The surface this binder covers is mostly helical, a patch of small, aliphatic and hydroxyl-bearing side chains mixed with charged ones. It belongs to the bacterial HTH-type transcriptional repressor YvoA.

Target sequence: MKARYKGIVDQFAEAIRNGEIAPGTRLPTHRHLSAQEHISLATATRVYSELEAMGLVSGETGRGTFVRERSLPAGHGVDQQTVATDVLDPEF

The starting design is a 66-residue minibinder: SPSLEELLDMVTPFMESLEKMPPSTAKRIIRRMAPHFLRLAGSEHGRRELQRMFEMYLNTLDEMMQ

Predicted complex (target, then binder):
Amino acid sequence: MKARYKGIVDQFAEAIRNGEIAPGTRLPTHRHLSAQEHISLATATRVYSELEAMGLVSGETGRGTFVRERSLPAGHGVDQQTVATDVLDPEF
Amino acid sequence: SPSLEELLDMVTPFMESLEKMPPSTAKRIIRRMAPHFLRLAGSEHGRRELQRMFEMYLNTLDEMMQ
């Protein structure tokens, strides 16, 4: 059982990361995923919750679960504020 | 304290047992029991993820009541 849910998470995560499922794509509902994968509604919820925790999807109440819009693919348009994290290093 | 995976392994069967109940009953039970599960979380990350799982399930129940 738990190996099953992890396999589903891994499949979605890989598909999202390699671009097979595009940003902004609406994923099946929890009930549809449950029926499609032959898992309980609770397990389907666990799958999507874990994908959200990984930063790959987001849930919108009443609207569904969507693949998150990622930053630029090549990382251009660099965020200088992220570079400023070096300021958090304490000196001796 | 249990790891997040161990907590999810406890919560999943609990939520599965609610699938046989009317959605309004399941919602009420989840609202009463979720704080207890959240207090078992050993980290803020684990607590937040578990809270998200409960919220997602509650939203699904709301859709079923429409």
């Amino acid at each position: 059982m738990k190996a099953r849910y992890k396999g589903i998470v891994d499949q979605f995560a890989e598909a999202i990361r390699n671009g097979e499922i595009a940003p902004g794509t609406r994923l099946p509902t929890h009930r549809h995923l449950s029926a499609q994968e032959h898992i309980s509604l609770a397990t389907a919820t666990r799958v999507y919750s874990e994908l959200e925790a990984m930063g790959l999807v987001s849930g919108e109440t009443g609207r569904g679960t969507f693949v998150r819009e990622r930053s630029l693919p090549a990382g251009h348009g660099v965020d200088q504020q992220t570079v400023a994290t070096d300021v958090l290093d304490p000196e001796f | 304290s249990p790891s997040l995976e161990e907590l999810l392994d406890m919560v999943t069967p609990f939520m599965e047992s609610l699938e046989k109940m009317p959605p309004s009953t399941a919602k009420r039970i989840i609202r009463r029991m979720a704080p207890h599960f959240l207090r078992l979380a050993g980290s803020e990350h684990g607590r937040r993820e578990l809270q998200r799982m409960f919220e997602m399930y509650l939203n699904t129940l709301d859709e079923m009541m429409q």

Every structure and every effect on binding described here comes from computation, not measurement. At the start, the binder's first helix forms salt bridges from Glu5 and Asp9 to target Lys6 and Arg46, respectively, and its Glu19 hydrogen-bonds to the backbone of target Leu41 and Ala42. Its third helix lies along the target helix that begins at Leu41. Each round modifies the current lead, the best design up to that point.

What happens with histidine in place of Tyr57, in the binder's third helix?

Predicted binding is much stronger, and this variant becomes the current lead. Both rings rest against target Leu41, Ala42 and Thr45, but histidine also hydrogen-bonds to Thr45. Its smaller ring probably suits the site because it offers the threonine hydroxyl a nitrogen partner while preserving the packing.

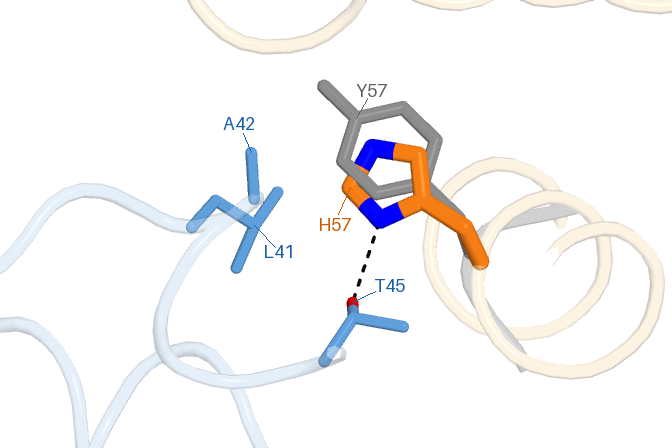
Histidine (orange) in place of binder Tyr57 (gray), with target Leu41, Ala42 and Thr45 in blue. Each close-up shows one of several predicted models, with close polar atoms joined by dashes; some don't hold up in repeat predictions, and the text doesn't count them.

How does the binder fare with arginine in place of Glu5, early in its first helix?

Predicted affinity is about the same, so the current lead stays. The salt bridge to target Lys6 gives way to neighboring positive charges, and binder Glu16 loses its hydrogen bond to target Ser40. That a charge reversal is tolerated suggests this salt bridge contributes little, perhaps because water screens it.

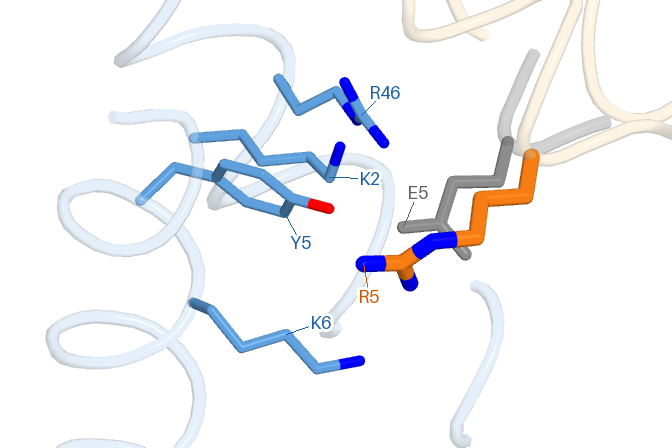
Arginine in place of binder Glu5, with target Lys2, Tyr5, Lys6 and Arg46.

What about phenylalanine in place of the binder's His57?

The edit is computed to be highly unfavorable, and histidine is retained. Phenylalanine still touches target Leu41, Ala42 and Thr45 but cannot hydrogen-bond to the threonine. A bond gained between binder Thr12 and target Arg46 does not make up the difference, which supports the idea that position 57 needs a well-placed polar atom as well as a ring.

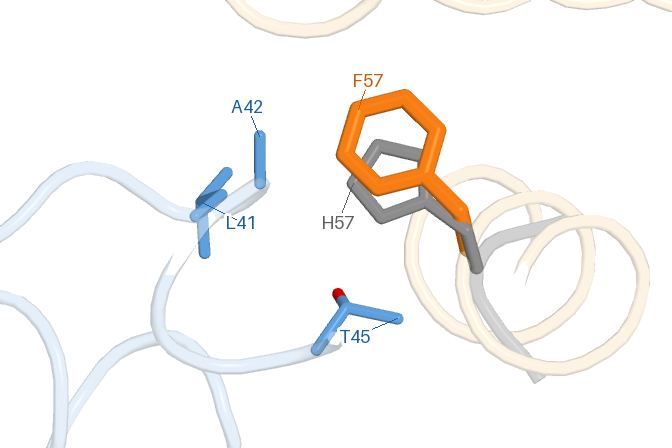
Phenylalanine in place of binder His57, beside target Leu41, Ala42 and Thr45.

What does glycine in place of Met56 do in the binder's third helix?

Predicted affinity decreases sharply, and the edit is dropped. Methionine spreads across target His30, Thr45, Tyr48 and Ser49, whereas glycine makes no lasting contact. Binder Leu8 and Arg52 gain polar interactions, but these are probably outweighed by the lost packing and by glycine's tendency to loosen a helix.

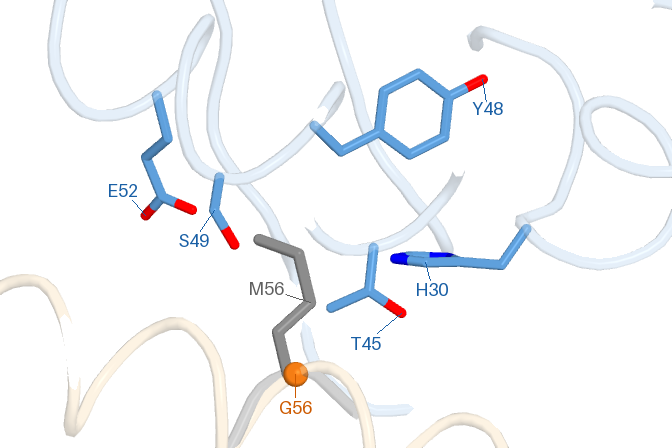
Glycine in place of binder Met56, with target His30, Thr45, Tyr48, Ser49 and Glu52.

And threonine in place of Met53, on the same helix?

Predicted binding is essentially unchanged, and the current lead stands. Methionine lies against target Arg46 and Ser49; threonine touches only Ser49 but also hydrogen-bonds to it. Elsewhere, binder Met56 leaves that serine while binder Arg52 gains a salt bridge to target Glu52, among other shifts. Gains and losses appear to cancel.

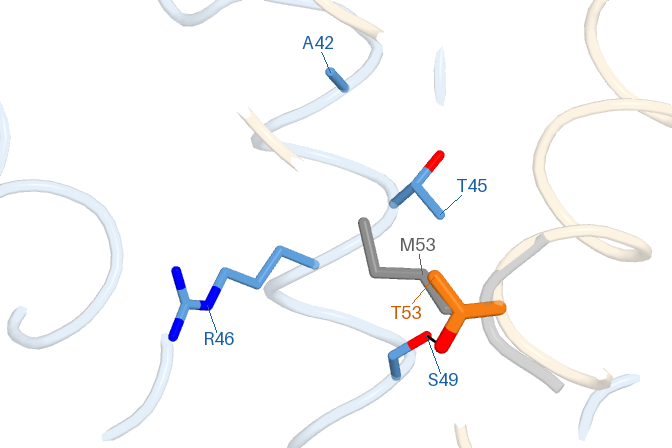
Threonine in place of binder Met53, with target Ala42, Thr45, Arg46 and Ser49.

What comes of tyrosine in place of Met64, near the binder's C-terminus?

Predicted binding is weaker, so methionine stays. Either side chain leans on target Arg31, and the contacts do not explain the difference.

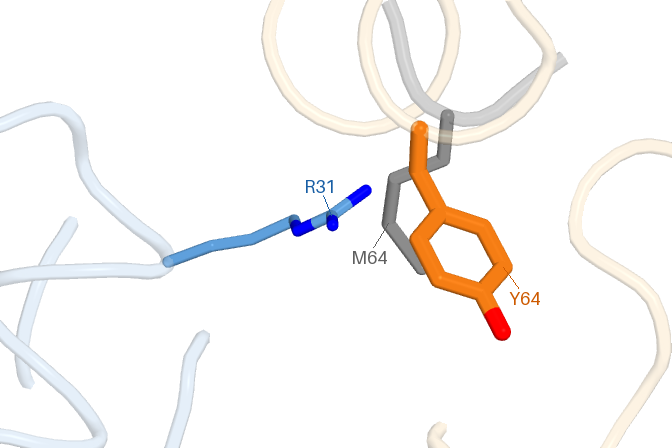
Tyrosine in place of binder Met64 beside target Arg31, with the old binder overlaid on the new pose.

How does serine in place of the binder's Met53 compare?

This edit is computed to be unfavorable and is not kept. Like threonine, serine hydrogen-bonds to target Ser49, but it replaces none of methionine's packing. Binder Met15 also loses touch with target Ala42. Since threonine is tolerated, its extra methyl group may supply the minimum nonpolar bulk this position needs.

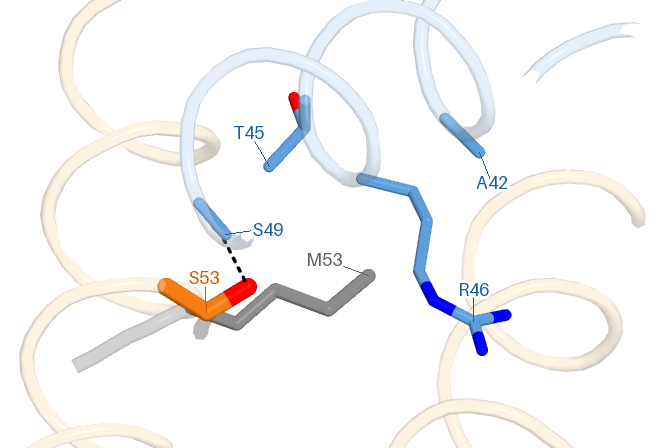
Serine in place of binder Met53, with target Ala42, Thr45, Arg46 and Ser49.

What is the effect of glutamine in place of Glu19, in the binder's first helix?

Predicted affinity decreases greatly, and the current lead is unchanged. Glutamate sits against target Ser40 and Leu41 and hydrogen-bonds to the backbone of Leu41 and Ala42. The variant cannot be placed reliably on the target, so its contacts are unknown. The first turn of a helix exposes backbone NH groups and carries a partial positive charge, which plausibly favors a carboxylate over a neutral amide.

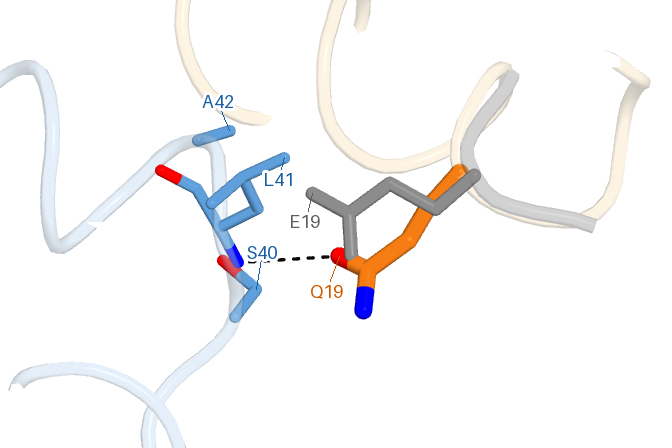
Glutamine in place of binder Glu19, with target Ser40, Leu41 and Ala42.

What follows from glutamine in place of Thr12, midway along that binder helix?

The result is weaker predicted binding, and threonine remains. Threonine nestles against target Ala42, while the longer glutamine hydrogen-bonds to target Thr43 instead. Binder Met15 and Met53 also lose their respective contacts with target Ala42 and Arg46. The new bond seems to be worth less than the close fit it displaces.

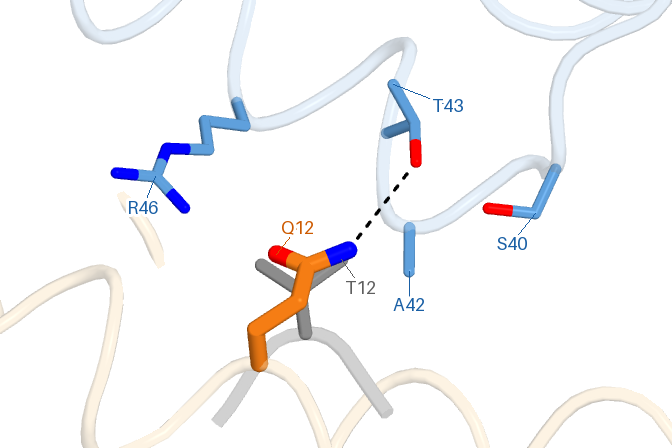
Glutamine in place of binder Thr12, with target Ser40, Ala42, Thr43 and Arg46.

What if the binder has both alanine in place of Pro13 and alanine in place of Leu50?

Predicted affinity increases, and both edits enter the current lead. Neither position, in the first and third helices respectively, holds a stable contact with the target before or after. Elsewhere, binder Thr12 and the backbone of Leu8 gain hydrogen bonds to target Arg46, and binder Met15 meets target Thr45, although binder Met53 leaves target Ser49. Removing a proline may make the first helix more regular, but this round cannot separate the two edits.

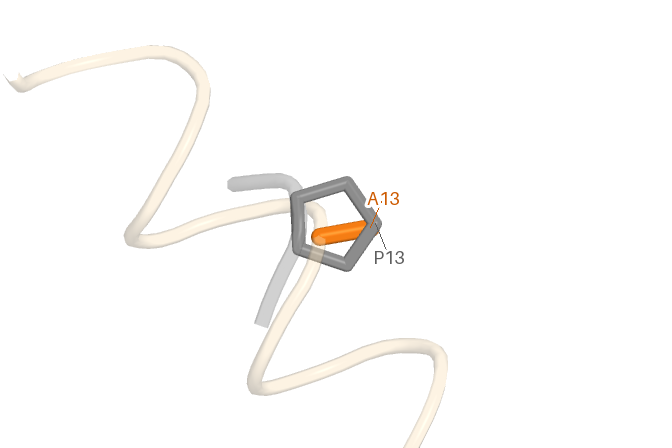
Alanine in place of binder Pro13, with no target residue near enough to draw.

How do tyrosine in place of Arg52 and tyrosine in place of His57 act together in the binder?

The pair is computed to be unfavorable, and neither is carried forward. Tyr52 keeps arginine's packing against target Ser49 and Glu52, and Tyr57 keeps histidine's packing but lacks the hydrogen bond to target Thr45. The binder shifts, drawing its Met15 and Met56 away from target Thr45 and its Thr60 from target His30. Earlier rounds make the loss of histidine a likely cause, though the effect of Tyr52 alone is unknown.

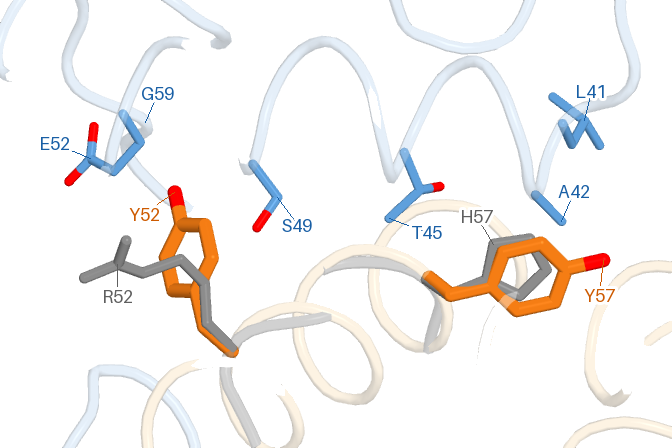
Tyrosines in place of binder Arg52 and His57 near target Leu41, Thr45, Ser49 and Glu52, with the old binder overlaid on the new pose.

What does methionine in place of the binder's Glu19 bring?

Predicted binding is much weaker, so glutamate stays. Methionine still touches target Ser40 but loses both the packing and the backbone hydrogen bond at Leu41. Binder Met56 also parts from target His30 and Thr45. A nonpolar chain of similar length apparently cannot stand in for a carboxylate capping the target helix.

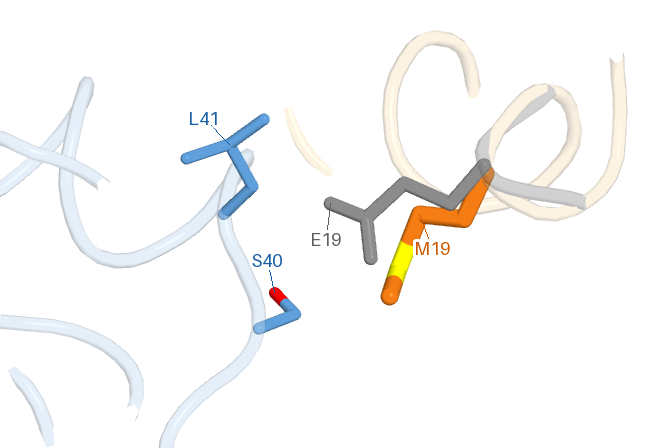
Methionine in place of binder Glu19 near target Ser40 and Leu41, with the old binder overlaid on the new pose.

What happens when methionine in place of Glu19 is paired with lysine in place of Arg52?

Predicted affinity again decreases steeply, and the current lead holds. Binder Met19 reaches only target Ser40, and binder Lys52 gives up arginine's contacts with target Ser49 and Glu52, although binder Met53 returns to that serine. Met19 alone already produces a large predicted loss, so little can be concluded about the lysine.

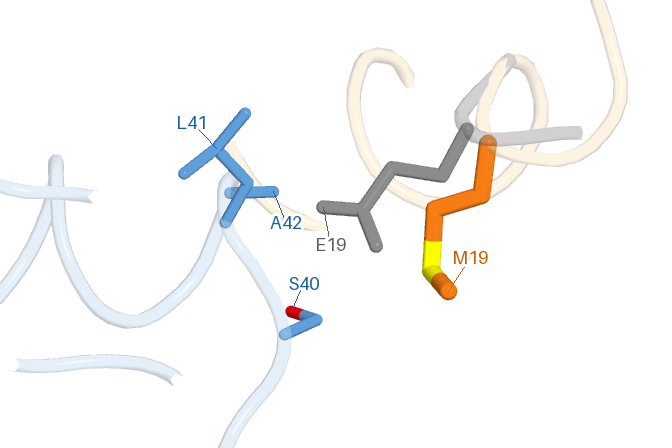
Methionine in place of binder Glu19, with target Ser40, Leu41 and Ala42.

How does the binder respond to asparagine in place of His57?

The edit is computed to be strongly unfavorable and is set aside. Asparagine only grazes target Thr45, without histidine's hydrogen bond or its packing against Leu41 and Ala42. Binder Met56 and Thr60 also lose contact with target His30. Polarity alone seems insufficient without the ring's reach and flat surface.

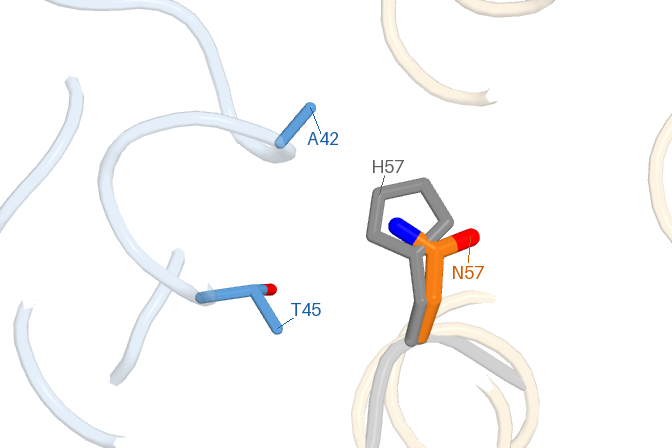
Asparagine in place of binder His57 near target Ala42 and Thr45, with the old binder overlaid on the new pose.

What about asparagine in place of Lys20, in a binder loop?

Predicted binding hardly moves, and lysine is retained. Neither residue engages the target consistently, which probably explains the indifference.

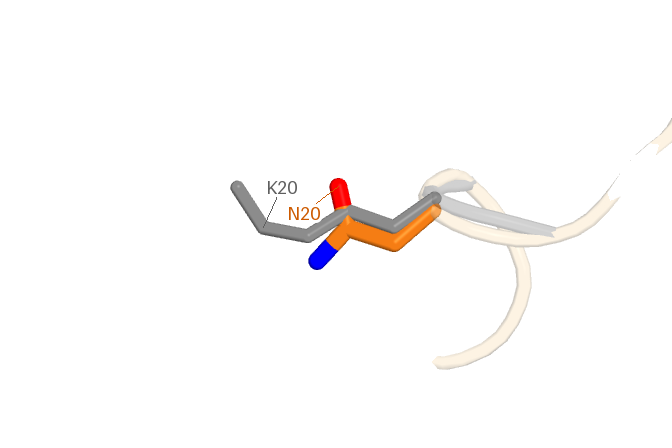
Asparagine in place of binder Lys20, with the old binder overlaid on the new pose and no target residue close enough to show.

What results from glutamine in place of Glu5 together with tyrosine in place of Glu19?

Predicted binding is far weaker, and both binder edits are discarded. In the current lead, Glu5 pairs with target Lys6 and Glu19 bonds to the backbone of target Leu41; the variant yields no trustworthy arrangement to compare. The earlier single edits point toward position 19 as the cause, but neither of these edits is tested alone.

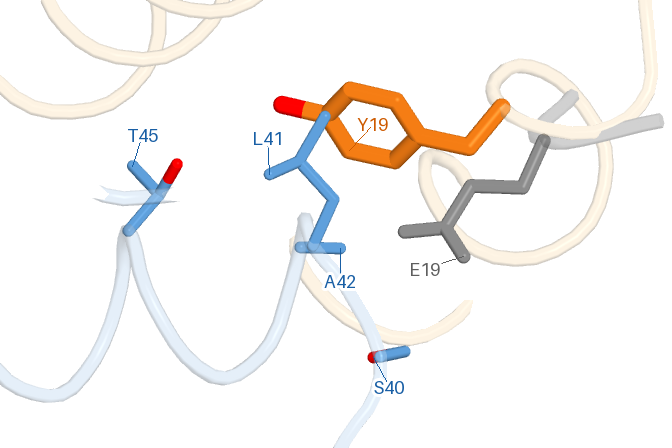
Tyrosine in place of binder Glu19 near target Ser40, Leu41, Ala42 and Thr45, with the variant overlaid on the earlier design's pose.

What does arginine in place of Glu49 do in the binder's third helix?

Predicted affinity increases, making this variant the current lead. Glutamate merely brushes target Ser49 and Ala53. Arginine hydrogen-bonds to that serine, rests on the alanine and forms a salt bridge with target Glu50. Binder Arg52 also gains a salt bridge to target Glu52, while binder Met56 loses contact with target His30 and Thr45. A long, positive side chain likely complements this acidic stretch better than another carboxylate does.

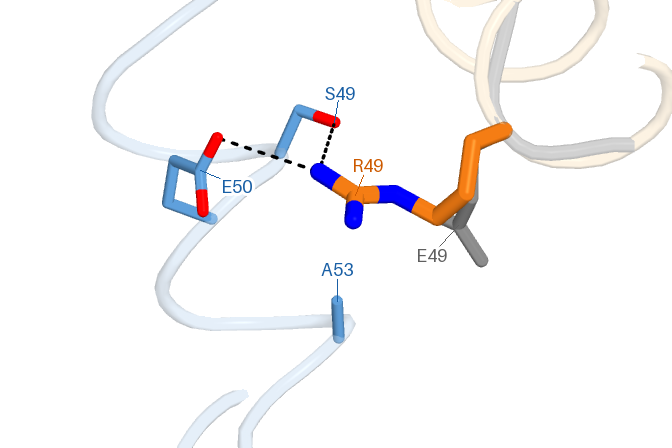
Arginine in place of binder Glu49 near target Ser49, Glu50 and Ala53, with the old binder overlaid on the new pose.

Which design comes out best overall?

It carries alanine in place of Pro13, arginine in place of Glu49, alanine in place of Leu50 and histidine in place of Tyr57. Its predicted binding is much stronger than that of the starting design, and its interface is modelled with confidence.

Its sequence is: SPSLEELLDMVTAFMESLEKMPPSTAKRIIRRMAPHFLRLAGSEHGRRRAQRMFEMHLNTLDEMMQ

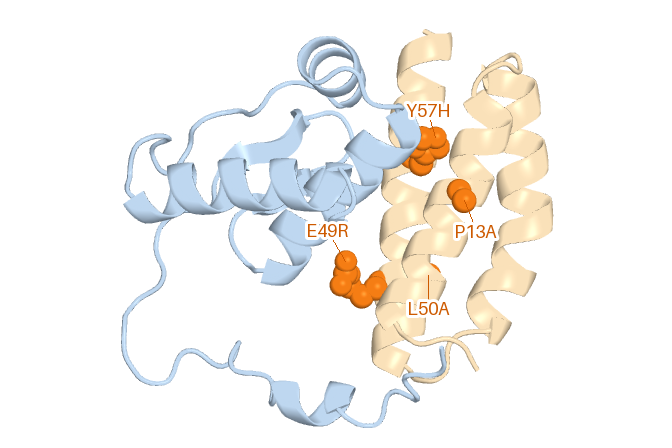
The whole final complex, with the target pale blue, the binder pale orange and the side chains that differ from the start as orange spheres.

What, then, does this target want from a binder?

The predictions favor a precise fit along the target helix from Leu41 to Ala53, with binder positions 19, 56 and 57 mattering most among those varied. At 19 they favor glutamate, whose carboxylate meets the exposed backbone at the start of that helix. At 57 they favor histidine, which combines ring packing with a hydrogen bond to target Thr45. At 56 they favor a substantial side chain such as methionine against target Tyr48 and Ser49, though glycine is the only alternative tried.

Around this core, the predictions favor arginine at binder position 49, facing target Glu50, along with threonine at 12, methionine or threonine at 53, methionine at 64, and the alanines at 13 and 50 taken as a pair. Binder positions 5 and 20 tolerate the single edits tried. The predictions argue against neutral replacements at 19, glycine at 56, serine at 53, glutamine at 12, tyrosine at 64, and side chains at 57 that offer only a ring or only polarity.